# Reading a nanobody interface, change by change

The target is a DUF2442 domain-containing protein from Devosia.

Target sequence: MPLKVTSIRTAPPFKLQVMFSDGVYGVFDAARMLGEPGSVSALRDRRYFGRVTLENGVPTWPNHFDISPDWLREEIEKQGGLVLRETRRAR

Starting nanobody, numbered sequentially along the chain: EVQLVESGGGLVQPGRSLTLSCAASGSDSSDGAMGWYRQAPGKQRELVAAIVDDVPFYADSVKGRFTISRDNAKNSIYLQMNSLRPEDTALYYCARLRRTGTLEYYWGQGTQVTVSS

In silico complex, binder last:
């Protein structure tokens, strides 16, 4: 099954709390992404950033900027922000 | 290596409160995800609450009843558990994400919470 985001909330200043379809929770710090040029620049306004929705499991803003769930997962992992929802045993 | 020590578990009546504590010690970064997991007999260990970069997350079954907090000066996290129900009965584990880039955790020994009349 393709990876999807099943829930999303914003947190200050520019963070996303997400649950992935495989049961992994993550917190993404968007600060670096927001420094890039182009359509992402609209997201630098906090009220606009907060208008994210899920379109078929993909975080999407009203200007049609979206974030791939796979990319998001990898970036959160690089940031150290992933948490397992369920686990059988620690190592 | 990191050592995690939980405390605060016990036997309480439904509707009562408990506060769990977890102290982390050892050589590691203080950054990263920490959280509380619980395991009832015969079930998988499930996330109860986590705090990542000061952002809390809660399982749906505990939202509004449990509160996670962190004290960075004491390298500790806490779980305030209010309005306890029999289905909250479980062994509660503190966990810290290892900084290896994999989804591997350091775990405590667990502290038992039993909610029963």
């Amino acid at each position: 099954m393709p990876l999807k985001v099943t829930s999303i909330r914003t947190a200050p200043p520019f963070k996303l709390q997400v649950m992935f379809s495989d049961g992994v929770y993550g917190v993404f710090d968007a600060a670096r992404m927001l420094g890039e040029p182009g359509s992402v620049s609209a997201l630098r306004d906090r009220r606009y950033f907060g208008r994210v929705t899920l379109e078929n499991g993909v975080p999407t803003w009203p200007n049609h900027f979206d974030i791939s769930p796979d990319w998001l997962r990898e970036e959160i992992e690089k940031q150290g922000g992933l948490v397992l929802r369920e686990t059988r045993r620690a190592r | 290596e990191v050592q995690l020590v939980e405390s605060g578990g016990g036997l309480v009546q439904p509707g009562r409160s408990l506060t769990l504590s977890c102290a982390a010690s050892g050589s590691d970064s203080s950054d990263g995800a920490m959280g509380w997991y619980r395991q009832a007999p015969g079930k998988q260990r499930e996330l109860v609450a986590a705090i990542v970069d000061d952002v809390p997350f809660y399982a749906d079954s505990v939202k509004g009843r449990f509160t996670i907090s962190r004290d960075n000066a004491k390298n500790s996290i806490y779980l305030q558990m209010n309005s306890l129900r029999p289905e909250d009965t479980a062994l509660y584990y503190c966990a810290r994400l290892r900084r290896t880039g994999t989804l591997e955790y350091y775990w405590g020994q667990g502290t038992q919470v039993t909610v029963s009349s």

All structures here are predicted, and the binding outcomes are computed from their interfaces rather than measured.

## 1. p.Leu103Tyr

The binder's Leu103, in CDR3, rests against target Leu82 and Leu84. Tyrosine leaves the prediction essentially level, so the starting design remains the baseline. The ring keeps Leu84 and hydrogen-bonds to target Arg73 but leaves Leu82, and binder Tyr37 stops packing against Leu84. These gains and losses may cancel.

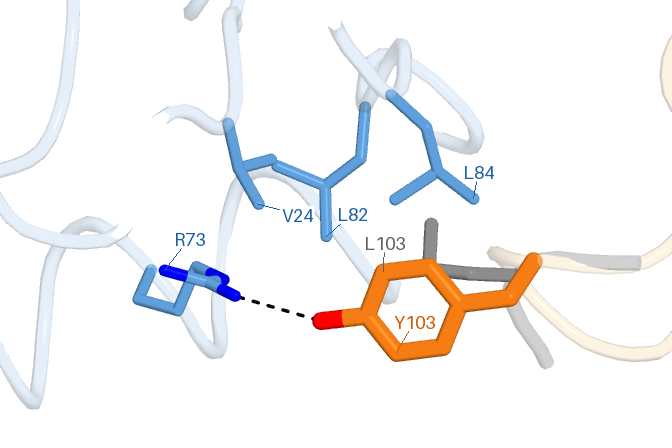
The p.Leu103Tyr change, old side chain gray and new one orange, with target Val24, Arg73, Leu82 and Leu84 in blue. Only one of the repeated predictions is pictured each time, with dashes for its possible hydrogen bonds; the text follows the consensus of the predictions, so the two can differ.

## 2. p.Thr100Pro

Thr100, also in CDR3, has no lasting contact with the target. Proline comes out ahead in the prediction and joins the baseline. It only grazes target Glu77 through Gly80, but neighbouring binder Gly101 gains a backbone hydrogen bond with Glu77, while binder Tyr37 loses its packing against target Leu84. Proline restricts the backbone and may hold the loop in a suitable shape.

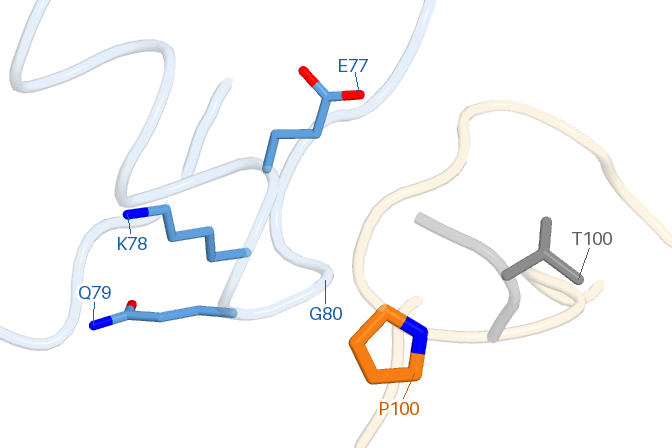
The p.Thr100Pro change beside target Glu77 through Gly80, with the old binder overlaid on the new pose.

## 3. p.Thr102His

CDR3's Thr102 brushes target Glu77. Histidine brings a predicted loss and is dropped. It makes no consistent target contact, and so small a difference in contacts hardly explains the result.

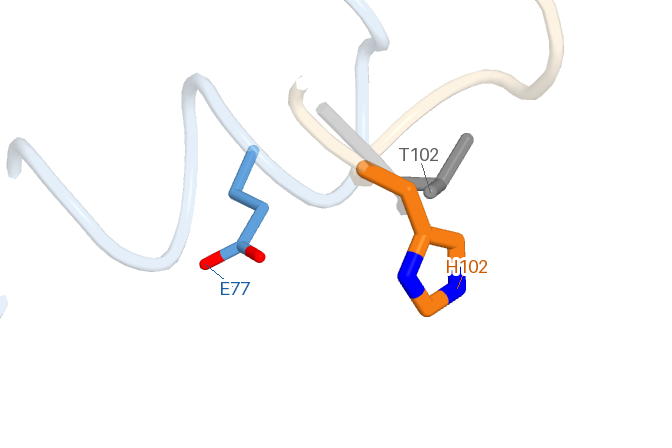
The p.Thr102His change with target Glu77.

## 4. p.Thr102Arg

The same threonine, lightly touching target Glu77, now becomes arginine. This variant is expected to be a much weaker binder. Although arginine could in principle pair with glutamate, no reliable bound arrangement emerges to show such a pair.

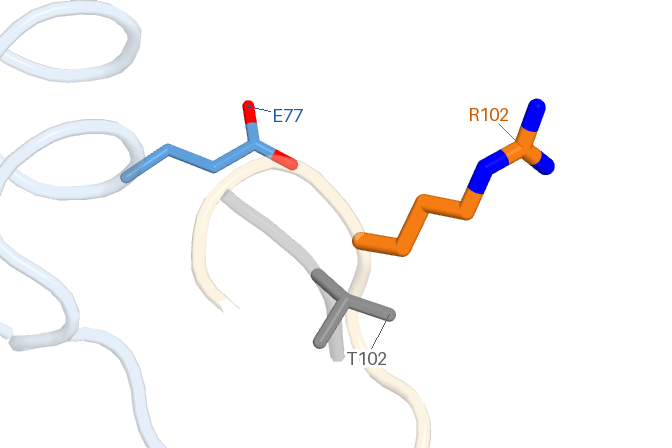
Target Glu77 and the p.Thr102Arg change.

## 5. p.Gly101Tyr

Gly101 in CDR3 shares a backbone hydrogen bond with target Glu77. With tyrosine there, the design comes out far behind in the prediction. Its placement on the target is uncertain; perhaps the loop cannot accommodate a large ring here.

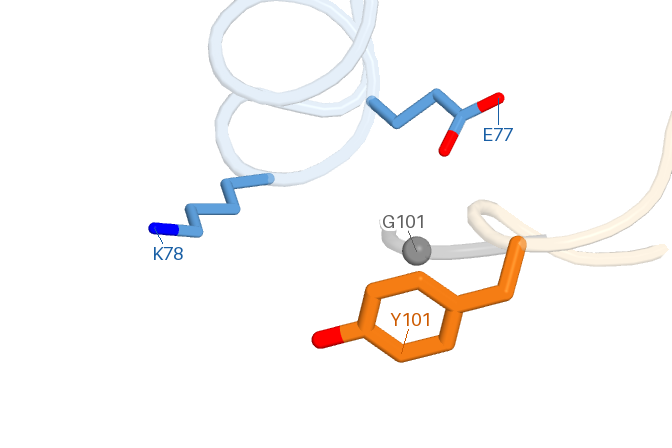
The p.Gly101Tyr change with target Glu77 and Lys78.

## 6. p.Leu97Arg

In the baseline, CDR3's Leu97 lies against target Gly80. Arginine is predicted to diminish binding, so leucine stays. The modelled complex is too uncertain to interpret, though placing a charge where a nonpolar side chain packs could be costly.

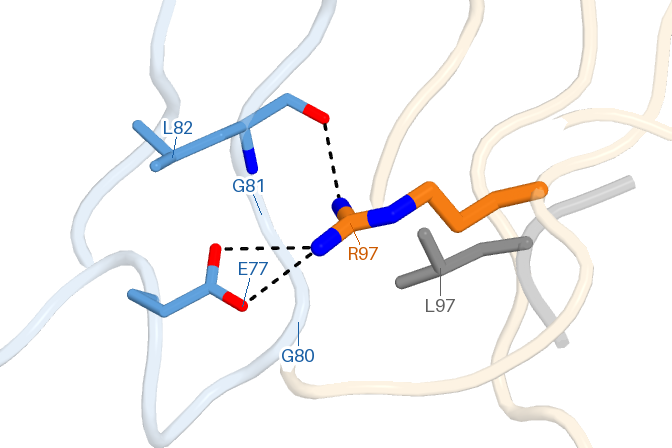
The p.Leu97Arg change with target Glu77, Gly80, Gly81 and Leu82.

## 7. p.Thr102Ala

This step shortens binder Thr102, which skims target Glu77, to alanine. The result is a predicted loss, without a dependable binding geometry. Since both larger and smaller replacements fall behind, threonine's branched, hydroxyl-bearing side chain may support the shape of CDR3 itself.

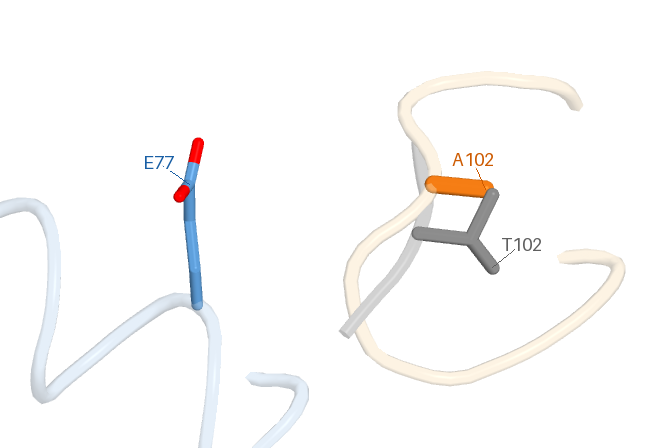
The p.Thr102Ala change shown with target Glu77.

## 8. p.Val52Tyr

Val52 in CDR2 contacts target Val27 and Gly81. Tyrosine comes out behind in the prediction and is not kept. Yet it retains both partners, reaches target Gly80 and hydrogen-bonds to the backbone of target Gln79. Other contacts appear too, although binder Phe57 leaves target Met19. The contacts do not explain the loss; fitting the larger ring may introduce strain.

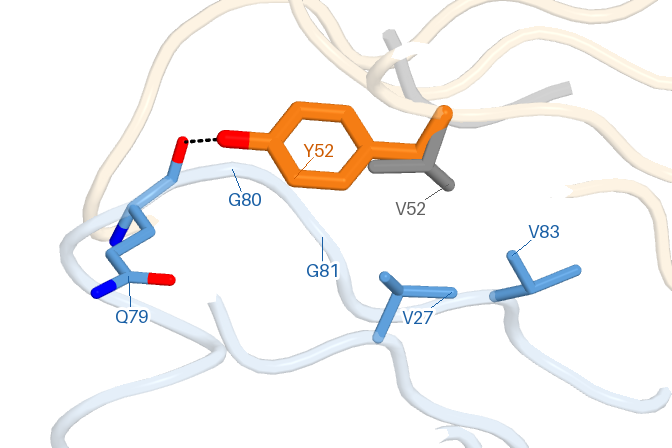
The p.Val52Tyr change with target Val27, Gln79, Gly80, Gly81 and Val83.

## 9. p.Val52Leu and p.Pro100Leu

Two binder residues become leucine: Val52, against target Val27 and Gly81, and Pro100, grazing target Glu77 through Gly80. Together they give a large predicted loss, and neither is kept. No trustworthy pose emerges. Crowding in CDR2 or a looser CDR3 could be responsible, but the two cannot be separated.

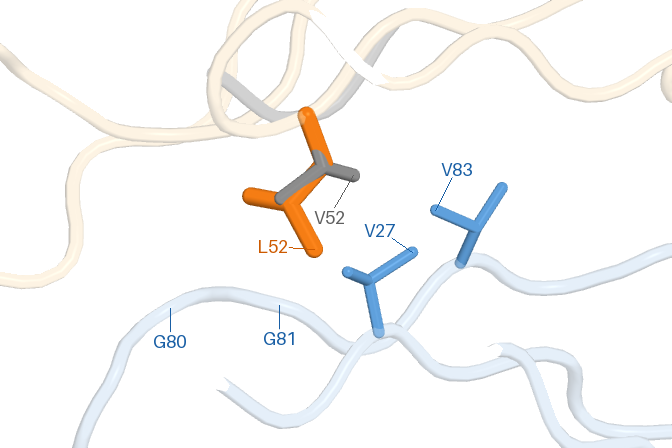
The p.Val52Leu change, overlaid on the earlier design's pose, with target Val27, Gly80, Gly81 and Val83.

## 10. p.Phe57Met

CDR2's Phe57 sits against target Met19 and Tyr25. Methionine makes no appreciable difference to predicted binding, and the baseline stands. The flexible chain touches target Gln17, Tyr25, Val27 and Val83; meanwhile binder Leu47 gains Tyr25 and binder Val55 loses Gln17. The cost of ordering methionine may offset its wider reach.

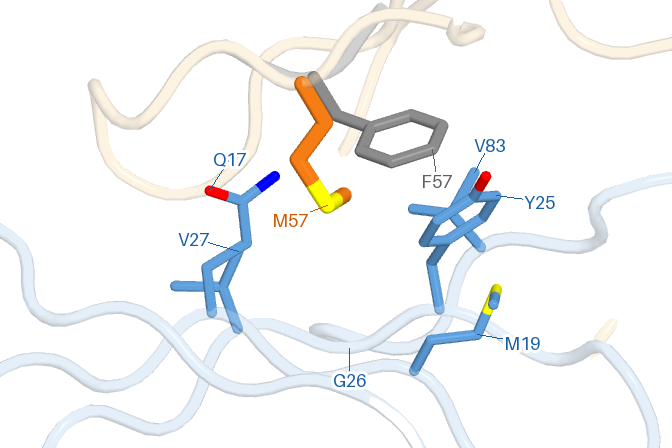
The p.Phe57Met change among target Gln17, Met19, Tyr25, Val27 and Val83.

## 11. p.Phe57Ile

Isoleucine now replaces the same ring beside target Met19 and Tyr25. It is predicted to boost binding greatly and enters the baseline alongside Pro100. Its target partners are the same as methionine's, so their identity cannot explain the difference. The likely reason is shape: a compact, branched side chain may fill this largely nonpolar patch with less freedom to lose.

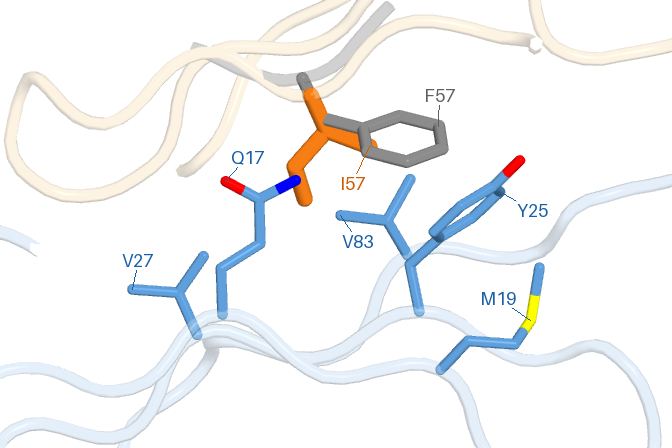
The p.Phe57Ile change among target Gln17, Met19, Tyr25, Val27 and Val83.

## 12. p.Leu103Phe

Binder Leu103, still against target Leu82 and Leu84, becomes phenylalanine. A large predicted loss follows. The ring adds target Val24 and Val83, but the pose shifts, and binder Ala50, Leu97 and Gly101 lose their respective interactions with target Val83, Gly80 and Glu77. That displacement may outweigh the extra packing. Tyrosine, tolerated on an earlier baseline, has a hydroxyl that may anchor its ring differently.

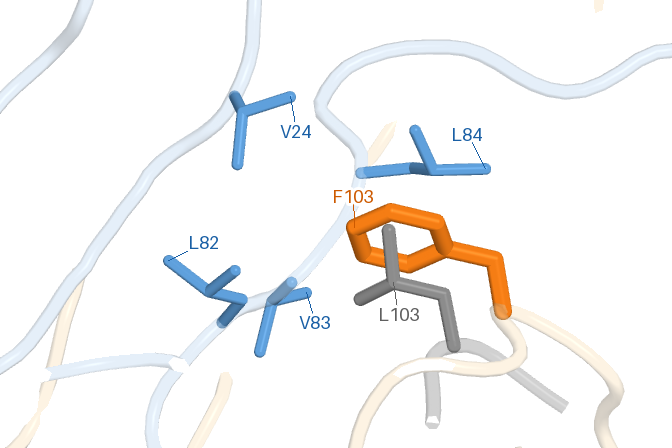
The p.Leu103Phe change with target Val24, Leu82, Val83 and Leu84.

## 13. p.Leu97Tyr and p.Gly101Glu

In CDR3, Leu97 meets target Gly80 and Gly101 bonds to the backbone of target Glu77. Changing both puts the design far behind in the prediction. Tyr97 contacts target Leu82 and Val83 instead, while Glu101 loses the hydrogen bond and merely brushes Glu77. Either ring bulk or repulsion between the glutamates could contribute.

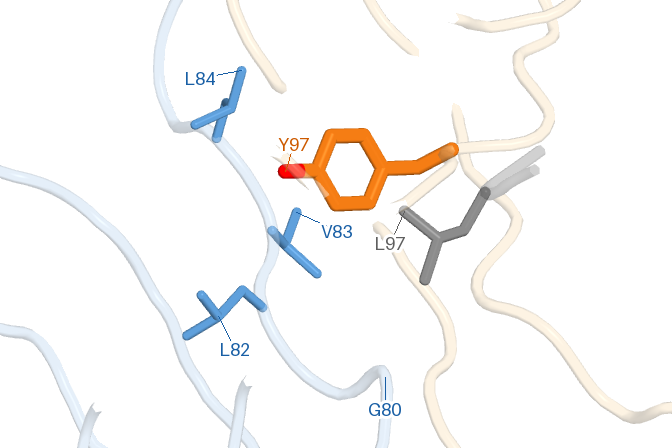
The p.Leu97Tyr change with target Gly80, Leu82, Val83 and Leu84.

## 14. p.Gly101Ser

Here binder Gly101, the backbone partner of target Glu77, changes alone. Serine is roughly even in the prediction, so glycine stays. Only a light touch on Glu77 remains, suggesting that the hydrogen bond is dispensable and small size matters more.

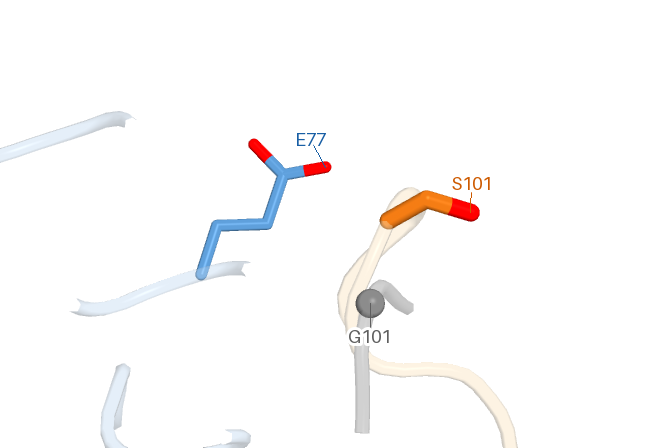
The p.Gly101Ser change beside target Glu77.

## 15. p.Ile57Phe and p.Leu103Ile

Binder Ile57 covers target Gln17, Tyr25, Val27 and Val83, while binder Leu103 spans target Leu82 and Leu84. The double variant is expected to be a far weaker binder. Phe57 keeps only Tyr25, and Ile103 only Leu82, although some contacts form elsewhere. Step 11 suggests that restoring phenylalanine accounts for much of the loss; the share due to Ile103 is unknown.

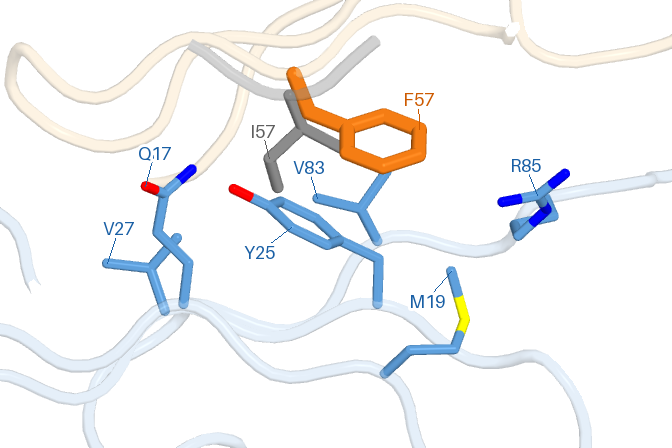
The p.Ile57Phe change with target Gln17, Met19, Tyr25, Val27, Val83 and Arg85.

## 16. p.Val55Met

CDR2's Val55 nestles against target Ala11 and Val27. Methionine is predicted to diminish binding sharply, so valine stays. The longer chain keeps both partners and adds target Lys15 and Gln17, which leaves the loss unexplained by contacts. A short, branched residue may simply fit these strands better.

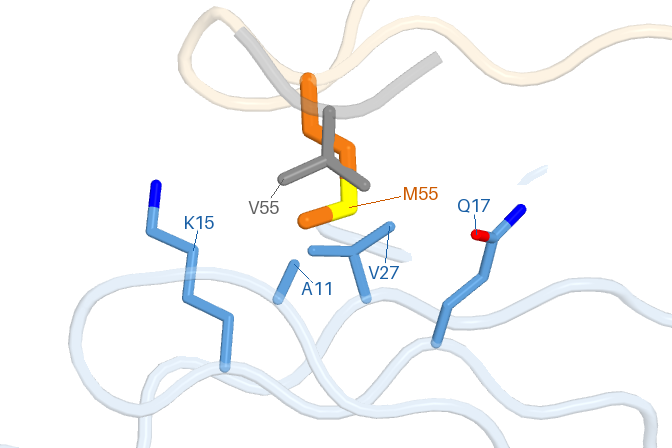
The p.Val55Met change with target Ala11, Lys15, Gln17 and Val27.

## 17. p.Gly32Glu and p.Asp53Gly

Gly32 in CDR1 has no stable target contact. Asp53 in CDR2 touches target Lys15 and hydrogen-bonds to it through its backbone, but lies near the like-charged target Asp29. The pair of changes yields a predicted gain, and both join the baseline.

Neither new residue holds a target contact. However, binder Asp54 now forms a salt bridge with Lys15, and binder Arg45 settles against target Arg89 despite their shared charge. Relieving repulsion near Asp29 while still engaging Lys15 is a plausible explanation, but neither change is tested alone.

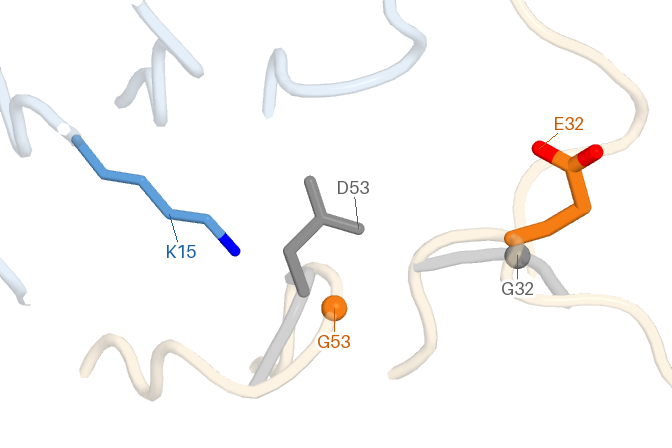
The p.Asp53Gly and p.Gly32Glu changes with target Lys15.

## 18. p.Ala33Arg

Ala33 in CDR1 makes glancing contact with target Gly80. Arginine comes out far behind in the prediction and is discarded. It packs against Gly80 and hydrogen-bonds to its backbone, so the contacts offer no clear cause. Confining a long, charged side chain may cost more than that bond returns.

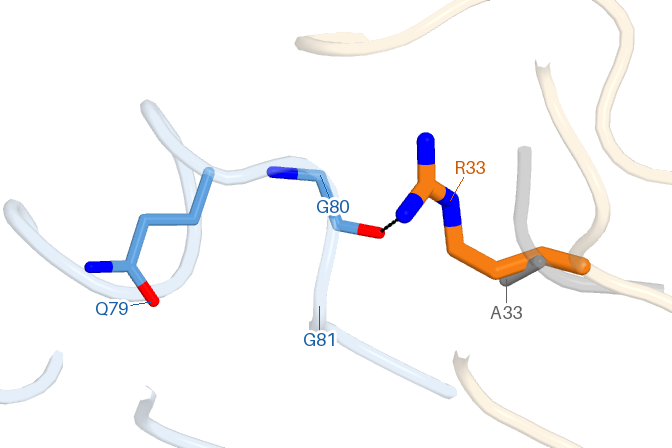
The p.Ala33Arg change with target Gln79, Gly80 and Gly81.

## What this target wants from a binder

The best design overall carries p.Gly32Glu, p.Asp53Gly, p.Phe57Ile and p.Thr100Pro. It has a confidently modelled interface and is expected to be a much stronger binder than the start.

Final sequence: EVQLVESGGGLVQPGRSLTLSCAASGSDSSDEAMGWYRQAPGKQRELVAAIVGDVPIYADSVKGRFTISRDNAKNSIYLQMNSLRPEDTALYYCARLRRPGTLEYYWGQGTQVTVSS

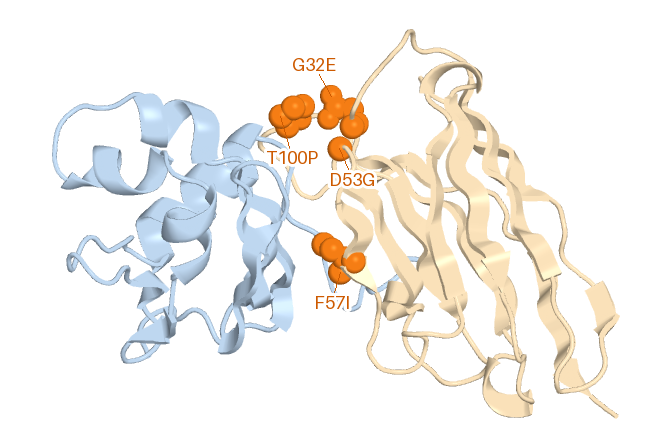
The final complex, target pale blue and binder pale orange, with side chains that differ from the start as orange spheres.

The predictions favor compact nonpolar side chains in CDR2. Binder Ala50, Val52, Val55 and Ile57 together cover target Ala11, Gln17, Tyr25, Val27 and Val83, with isoleucine at 57 giving the clearest predicted gain. At the edge, the favored arrangement pairs binder Asp54 with target Lys15 and leaves no acid close to target Asp29.

Along the target's Leu82 to Thr87 loop, binder Tyr37, Arg45, Leu47 and Tyr105 make hydrogen bonds to the backbone, and binder Trp107 adds packing, though none of these is varied. In CDR3, the predictions favor leucine at 97 and 103, proline at 100, a small residue at 101 and threonine at 102.

They argue against arginine at binder positions 33, 97 and 102, tyrosine at 52 and 101, methionine at 55 and phenylalanine at 103. Several of these add contacts and still fall behind in the prediction, so fit appears to matter more on this surface than reach.